Substitutions in a minibinder designed against an HNH endonuclease

Target, HNH endonuclease: MKVEQKIYKGCYLVSSDGKIKRITKNGIVIDKKPTVSKQNNGYVRVTIHYKNEYLHRIVARVFLGEIDGFDVNHIDGNKENNNVGNLEIVTHKENVRRRDKRLGGSLYERAKHTRNKKNKYKWNNIFFKSQKEMAEHFGTTQSNISYHLKNNSKLKGTKIEKI

Starting binder: MSEEERRKISEELLKLGMKAVENKKKEGTMTKEMLENILKSYEEIIKDPEIAKELKKKFEEIMNQ

A model of the two together, with the target as the first chain:
């Protein structure tokens, strides 16, 4: 897959490989060097219009779609690897479950979680593991999600894809 | 993404690169090293190969003035 690029908030060039640059109004390209510290829980941050933002969330928002109300997780666990291919949009509940696993859950619980980890549904470039998870995101019922799948109808402007 | 989207962003970047050169000319601070640094920074970010060729051609024309 070739590196994709998009403009974020007017003057920031965000690349799908996780790089970000600012282009001044005079055309000078400034490399936005990220800040990594223990105070950021290991997450990479950049200053965007005088506010600190998480780089992984910028990359996900720009290339994967709407992330408000979701967590963005690093698939390989390396919080400095912000290539879009290493990012997934997950519910907070699923992210907490995975965090508990990484902190030393039992072998049984890790094997159980691994067997259930595959995404089954896609909506507007956001992935879900179940209709229940999707219903929670949209503030609706699982029956309503099932209705949209069965009738191939749009939910908030986009059809749900079964993977 | 699409070739058209890549080309459109690359064209905007080319315009910004030319603006950077023009601003340095107006300031009276343009050096060959500065032109090379601007070229390098835009070669890194312009992904459409035809626009990248146009960028290099325009910068070489300026360097030979």
């Amino acid at each position: 897959m070739k590196v994709e690029q998009k403009i974020y908030k007017g003057c920031y060039l965000v690349s799908s490989d996780g790089k970000i640059k600012r282009i001044t109004k005079n055309g000078i390209v400034i490399d936005k060097k990220p800040t990594v510290s223990k105070q950021n829980n290991g997450y990479v941050r950049v200053t965007i219009h005088y506010k600190n933002e998480y780089l992984h969330r910028i990359v996900a928002r720009v290339f994967l779609g709407e992330i408000d109300g979701f967590d963005v997780n690093h698939i390989d666990g390396n919080k400095e690897n912000n290539n879009v291919g290493n990012l997934e949009i997950v519910t907070h509940k699923e992210n907490v479950r995975r965090r508990d696993k990484r902190l030393g859950g039992s072998l049984y619980e890790r094997a159980k979680h691994t067997r259930n980890k595959k995404n089954k549904y896609k909506w507007n470039n956001i992935f879900f593991k179940s209709q229940k998870e999707m219903a929670e995101h949209f503030g609706t019922t699982q029956s309503n999600i099932s209705y949209h799948l069965k009738n191939n109808s749009k939910l908030k402007g986009t059809k749900i894809e079964k993977i | 993404m699409s070739e058209e989207e890549r080309r459109k962003i690359s064209e905007e970047l080319l315009k910004l690169g030319m603006k950077a050169v023009e601003n340095k000319k107006k300031e009276g601070t343009m050096t060959k090293e500065m032109l090379e640094n601007i070229l390098k920074s835009y070669e890194e970010i312009i992904k459409d190969p035809e626009i990248a060729k146009e960028l290099k051609k325009k910068f070489e024309e300026i360097m030979n003035q």

All structures and binding outcomes described here are computed predictions, not measurements.

The first candidate carries A20G, in binder helix 1, where Ala20 rests against target Gly27. Relative to the starting binder, it is classed as strongly affinity-enhancing in the prediction. Gly20 only grazes the target's Lys25–Gly27 loop, suggesting that the methyl group obstructs a better fit. Binder Asn23 replaces Lys19 in hydrogen bonding to the target Lys25 backbone, binder Arg6 pairs with target Glu4, and binder Glu12 meets target Ile7, while hydrogen bonds to target Glu4 and the target Asn26 backbone are lost. This design becomes the reference, on which candidates are built and against which they are judged.

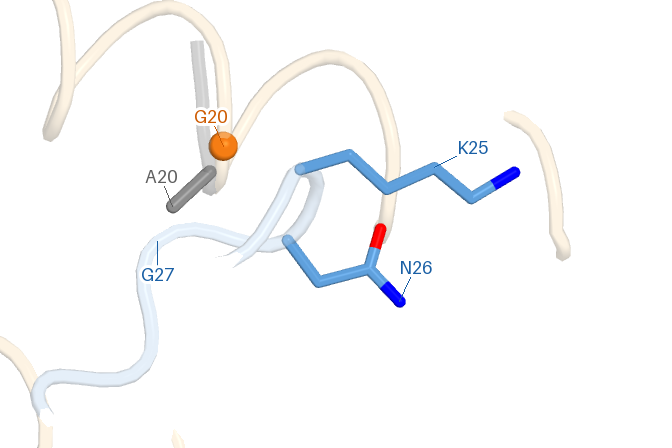
A20G beside target Lys25, Asn26 and Gly27, with the old binder laid onto the new pose (old side chain gray, new residue orange, target residues blue). Dashes in these pictures mark polar contacts in a single prediction; the text goes by what most predictions agree on, which may be fewer bonds.

In R6E+E12Q+K19R, the original Arg6 forms a salt bridge with target Glu4 and lies against target Lys2, Glu12 touches target Ile7, and Lys19 skims target Lys25. The combination is predicted to make the binder inferior to the reference and is dropped. Glu6 pairs with target Lys2 instead, the other two positions keep their contacts, and binder Ile45 loses target Val29. That lost packing may matter, but no single substitution can be blamed.

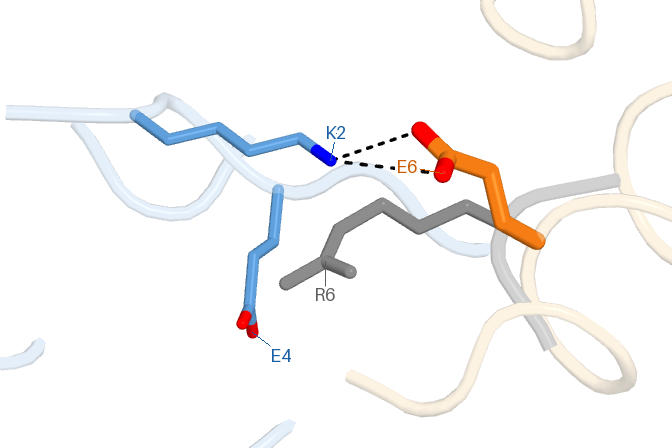
R6E with target Lys2 and Glu4.

M1Q+I9V+M18V alters Met1, which lies against target Glu4 and Lys6, Ile9, which touches target Gln5, and Met18, which has no lasting contact. With these substitutions, predicted binding improves, and the candidate becomes the reference. Gln1 hydrogen bonds through its backbone to target Glu4 and also bonds to the target Gln5 backbone. Val9 reaches target Ile7 as well as Gln5, Val18 stays out of contact, and binder Arg6 disengages. Better anchoring along the target's N-terminal segment is a plausible cause, although the substitutions are not tested separately.

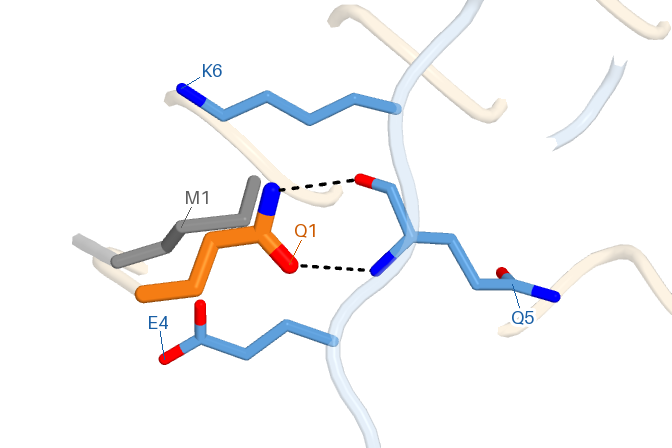
M1Q with target Glu4, Gln5 and Lys6.

Q1M+L16A+I45A replaces Gln1, bonded to target Glu4 and Gln5, Leu16, against target Ile23, and Ile45 of helix 2, against target Leu13, Lys21 and Val29. Judged against the reference, the predicted hold on the target is far looser, and the candidate is discarded. No reliable binding arrangement emerges. Two alanines probably leave the target's nonpolar strand surface poorly covered, though the reversion at position 1 may contribute.

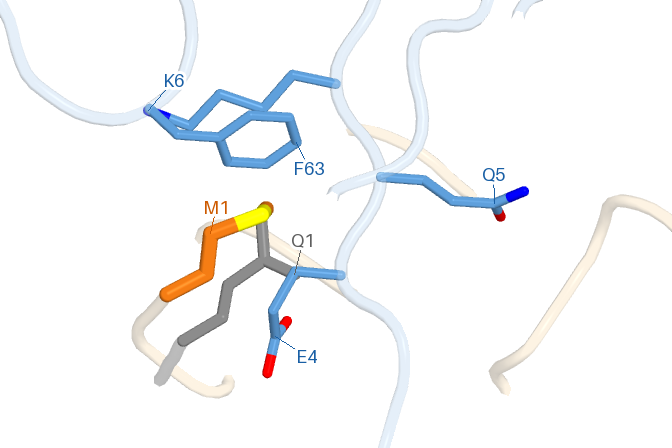
Q1M with target Glu4, Gln5, Lys6 and Phe63.

Q1K+Y42V+I45Y changes Gln1 and Ile45 again, along with Tyr42, which covers target Ile23, Gly27 and Val29 and hydrogen bonds to the Gly27 backbone. Versus the reference, it is expected to bind far worse and is not kept. The binder cannot be placed with confidence. Shrinking one central side chain while enlarging its neighbor may spoil the fit of helix 2, but the individual effects are unresolved.

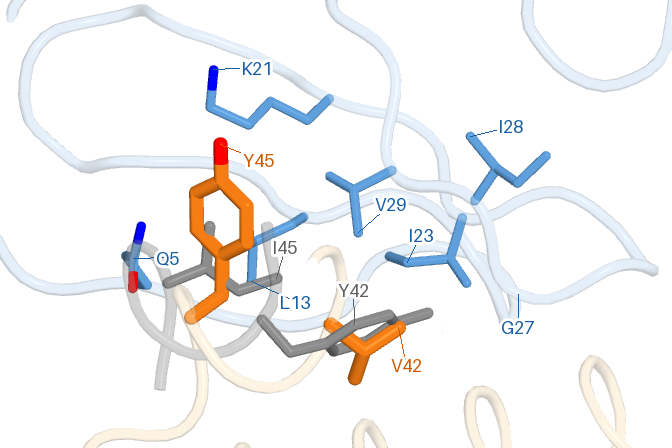
I45Y and Y42V with target Gln5, Leu13, Lys21, Ile23, Gly27, Ile28 and Val29.

K24N shortens a helix 1 lysine that leans on target Asn26. The model estimates essentially no change in binding, so the reference stands. Asn24 keeps the contact, and binder Glu27 gains a hydrogen bond to target Asn26. Such a bond may yield little because both partners could otherwise bond to water.

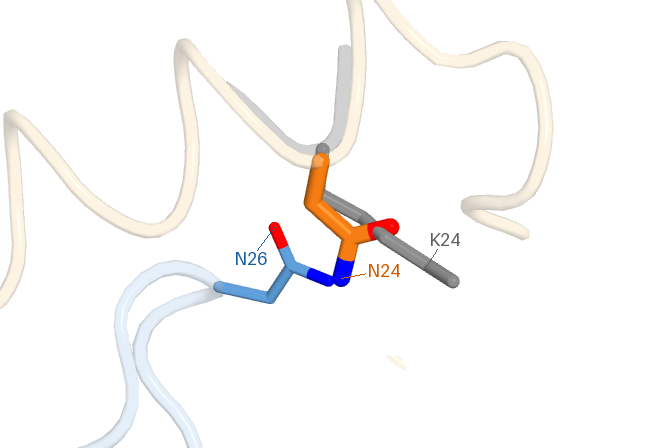
K24N with target Asn26.

K19R, now alone, replaces the lysine that brushes target Lys25. It is classed as affinity-neutral in the prediction and is not retained. Arg19 finds no stable partner, suggesting that the original glancing contact contributes little.

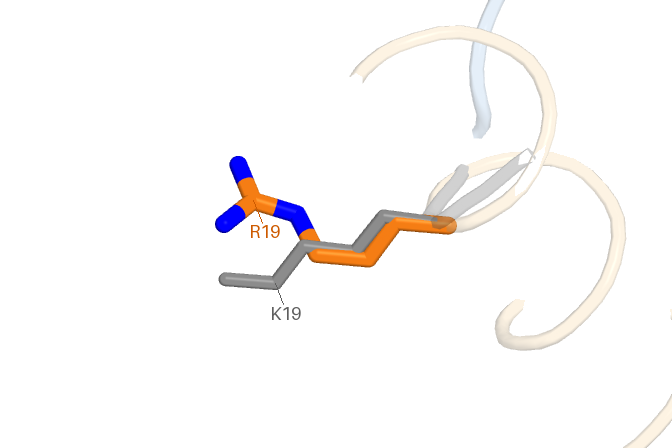
K19R, with no target residue near enough to draw.

S41Q lengthens a helix 2 serine that sits against target Val29. The substitution is predicted to leave the binder on par with the reference, which is unchanged. Gln41 preserves the contact and adds a hydrogen bond to the Val29 backbone, a gain perhaps offset by the cost of ordering a flexible side chain.

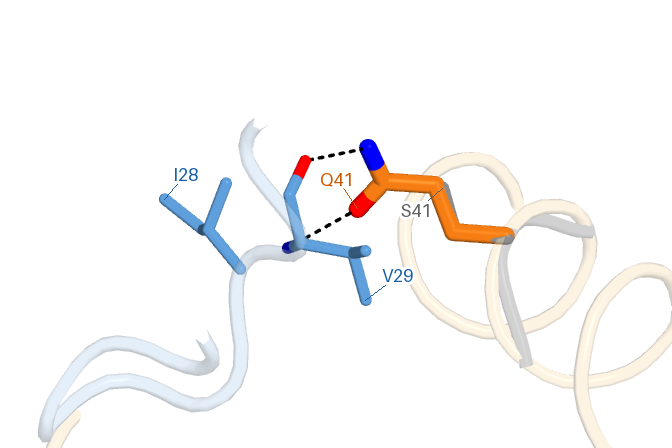
S41Q with target Ile28 and Val29.

S41L puts a nonpolar side chain in place of the same serine beside target Val29. With S41L, predicted binding weakens, so serine stays. Leu41 still touches Val29, and the contacts do not explain the loss. Since glutamine is tolerated, branching or lost polarity is a likelier cause than size alone.

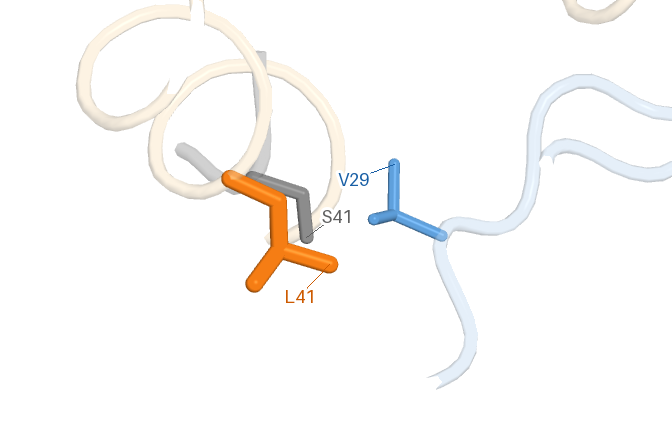
S41L with target Val29.

K26R exchanges a helix 1 lysine that has no persistent contact with the target. The modelled hold is neither firmer nor looser than that of the reference, which remains in place. Arg26 also stays clear of the target and keeps the same charge, which probably accounts for the result.

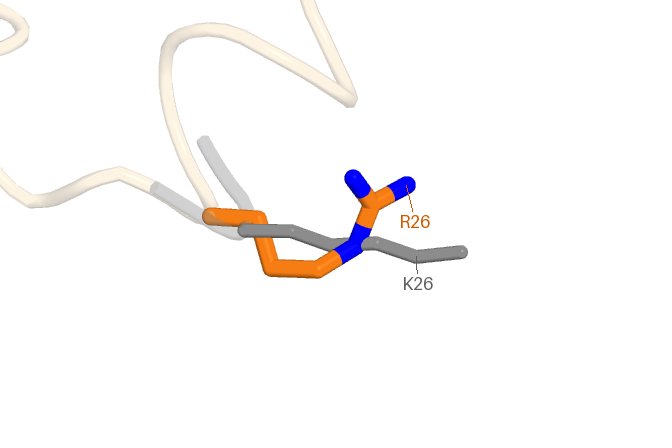
K26R, with no target residue within drawing range.

K32R makes the same exchange in helix 2, where Lys32 likewise lacks a regular target partner. The candidate is predicted to bind about as well as the reference and is not adopted. Arg32 gains no contact, consistent with a position outside the interface.

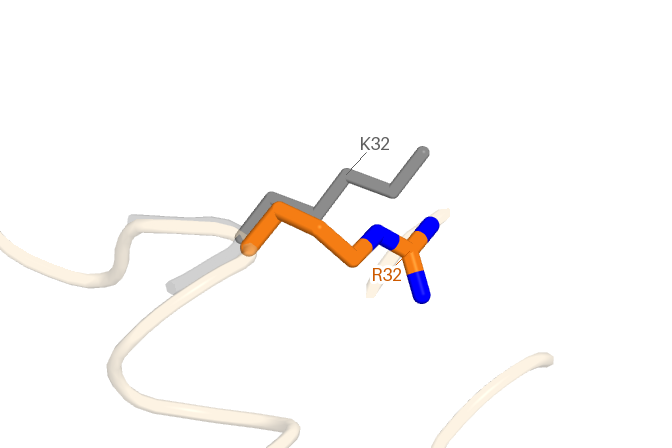
K32R, with no target residue close enough to show.

E3P+E12Q+K24N involves Glu3, which makes no sustained contact, Glu12, against target Ile7, and Lys24, against target Asn26. The model estimates that binding is about unchanged, and the reference is kept. Pro3 remains unengaged, both contacts persist, and binder Glu27 again bonds to target Asn26. Proline is probably tolerated because the first turn of a helix does not need its backbone amide hydrogen.

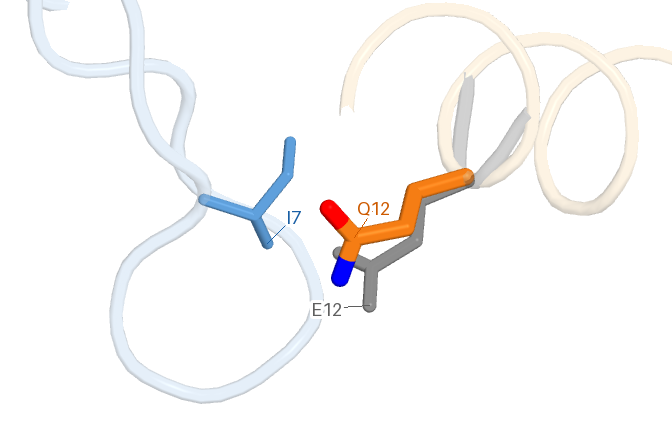
E12Q with target Ile7.

N23Y puts an aromatic ring in place of the asparagine that hydrogen bonds to the target Lys25 backbone. The prediction classes it as strongly affinity-reducing, and it is rejected. The binder shifts position, with Tyr23 bonding to target Glu4 and lying against target Phe63, Leu64 and Val84, while binder Lys24 leaves target Asn26. The ring apparently does not fit beside the loop, and its new contacts seem not to compensate for the displacement.

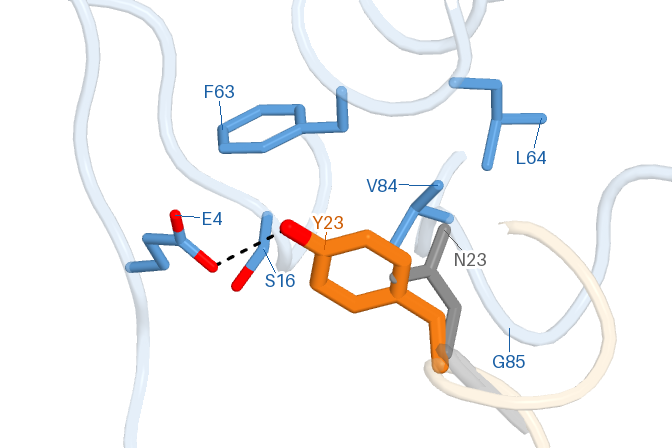
N23Y with target Glu4, Ser16, Phe63, Leu64, Val84 and Gly85, the old binder laid onto the new pose.

Y42I removes the ring that spans target Ile23, Gly27 and Val29, along with the hydroxyl bonded to the Gly27 backbone. This is expected to make the binder inferior to the reference, so tyrosine is retained. Ile42 still meets Ile23 and Val29 but loses Gly27, which binder Ile38 now touches, and binder Val9 and Lys47 both part from target Gln5. Nonpolar character alone thus appears insufficient without tyrosine's reach or its hydrogen bond.

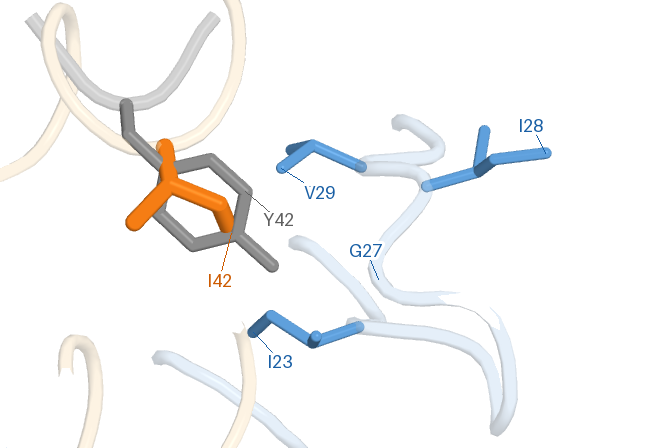
Y42I with target Ile23, Gly27, Ile28 and Val29.

R6D reverses the charge of Arg6, which has no stable target contact in the current reference. With R6D, computed binding holds steady, and the substitution is not carried forward. Asp6 forms a salt bridge with target Lys2, and binder Lys47 bonds to the target Val3 backbone. These peripheral polar contacts probably gain little in competition with water.

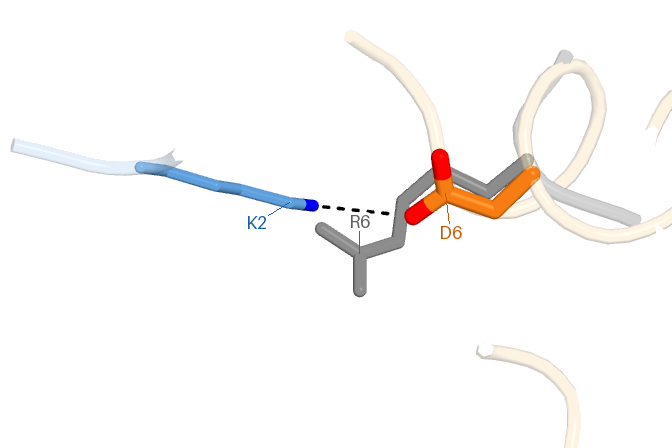
R6D with target Lys2.

G20F+Y42T+I45D alters Gly20, beside the target's Lys25–Gly27 loop, Tyr42, on target Ile23, Gly27 and Val29, and Ile45, on target Leu13, Lys21 and Val29. Its predicted hold is far looser than that of the reference, and it is set aside. No dependable complex is obtained. Crowding the loop, removing the tyrosine ring and placing a charge on a largely nonpolar patch could each contribute.

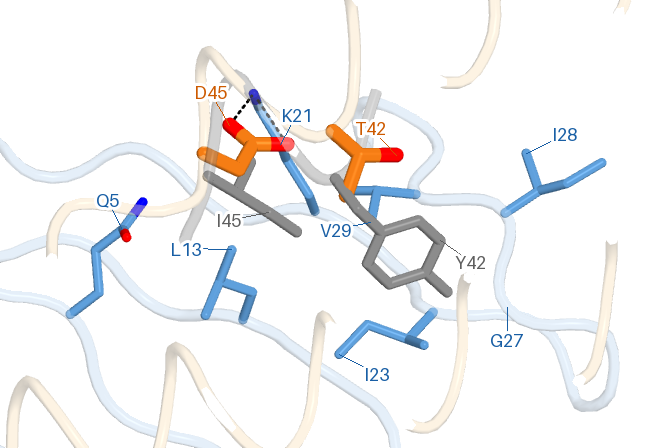
I45D and Y42T with target Gln5, Leu13, Lys21, Ile23, Gly27, Ile28 and Val29.

E12Q, by itself, neutralizes the glutamate lying against target Ile7. Versus the reference, it is predicted to bind about equally well, and glutamate stays. Gln12 makes the same contact, which presumably depends on the side chain's methylene groups more than its charge.

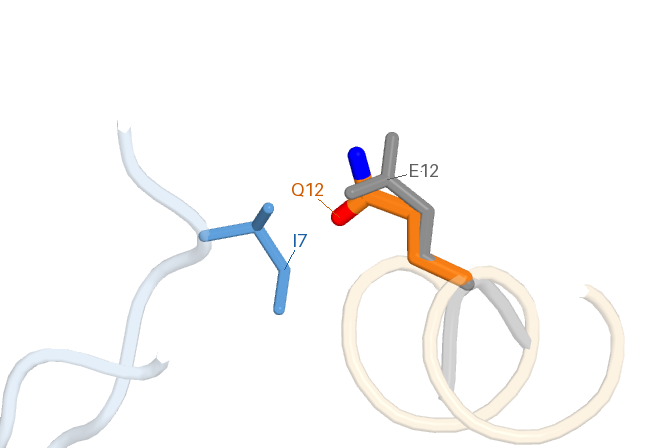
E12Q beside target Ile7.

G20S adds a small polar side chain where glycine skirts target Lys25, Asn26 and Gly27. The model estimates that binding is greatly diminished, and glycine is kept. Ser20 presses on target Gly27, as alanine does in the starting binder, and binder Asn23 loses its bond to the target Lys25 backbone. Even a small side chain here seems to keep the helix from seating against the loop.

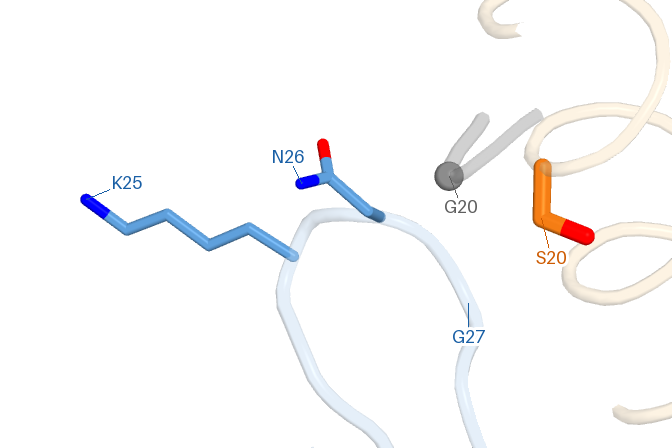
G20S with target Lys25, Asn26 and Gly27.

The best design overall is M1Q+I9V+M18V+A20G, which has a confidently modelled interface and is predicted to bind far better than the starting binder.

Final binder: QSEEERRKVSEELLKLGVKGVENKKKEGTMTKEMLENILKSYEEIIKDPEIAKELKKKFEEIMNQ

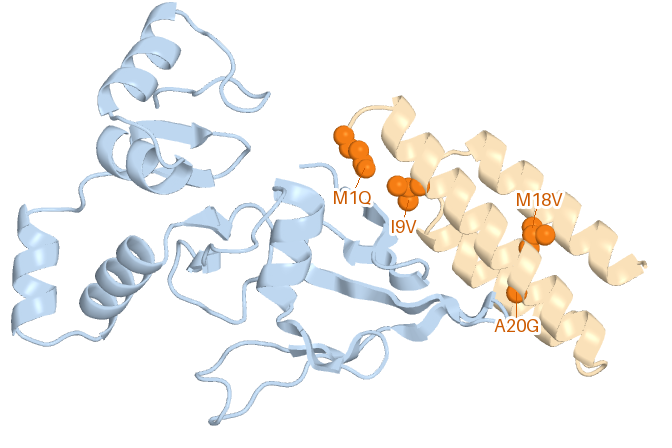
The whole final complex, with the target pale blue, the binder pale orange and side chains that differ from the start as orange spheres.

The predictions favor a binder that fits closely against the target's Lys25–Gly27 loop and covers the adjoining nonpolar strand surface. At the loop, they favor glycine at binder position 20, asparagine at 23 to bond with the target backbone, and tyrosine at 42 for both packing and a hydrogen bond. Aliphatic side chains at binder positions 9, 13, 16, 38 and 45 cover target Ile7, Leu13, Ile23, Ile28 and Val29, although none is tested alone. Binder Gln1 and Val9 are favored as part of a group with Val18, and position 41 suits polar serine or glutamine.

The predictions disfavor alanine or serine at binder position 20, tyrosine at 23, leucine at 41, isoleucine at 42, and combinations that replace Ile45 together with Leu16 or Tyr42. Conservative changes at binder positions 12, 19, 24, 26 and 32 are tolerated, while the extra polar contacts from substitutions at 6, 24 and 41 bring no clear gain in predicted binding.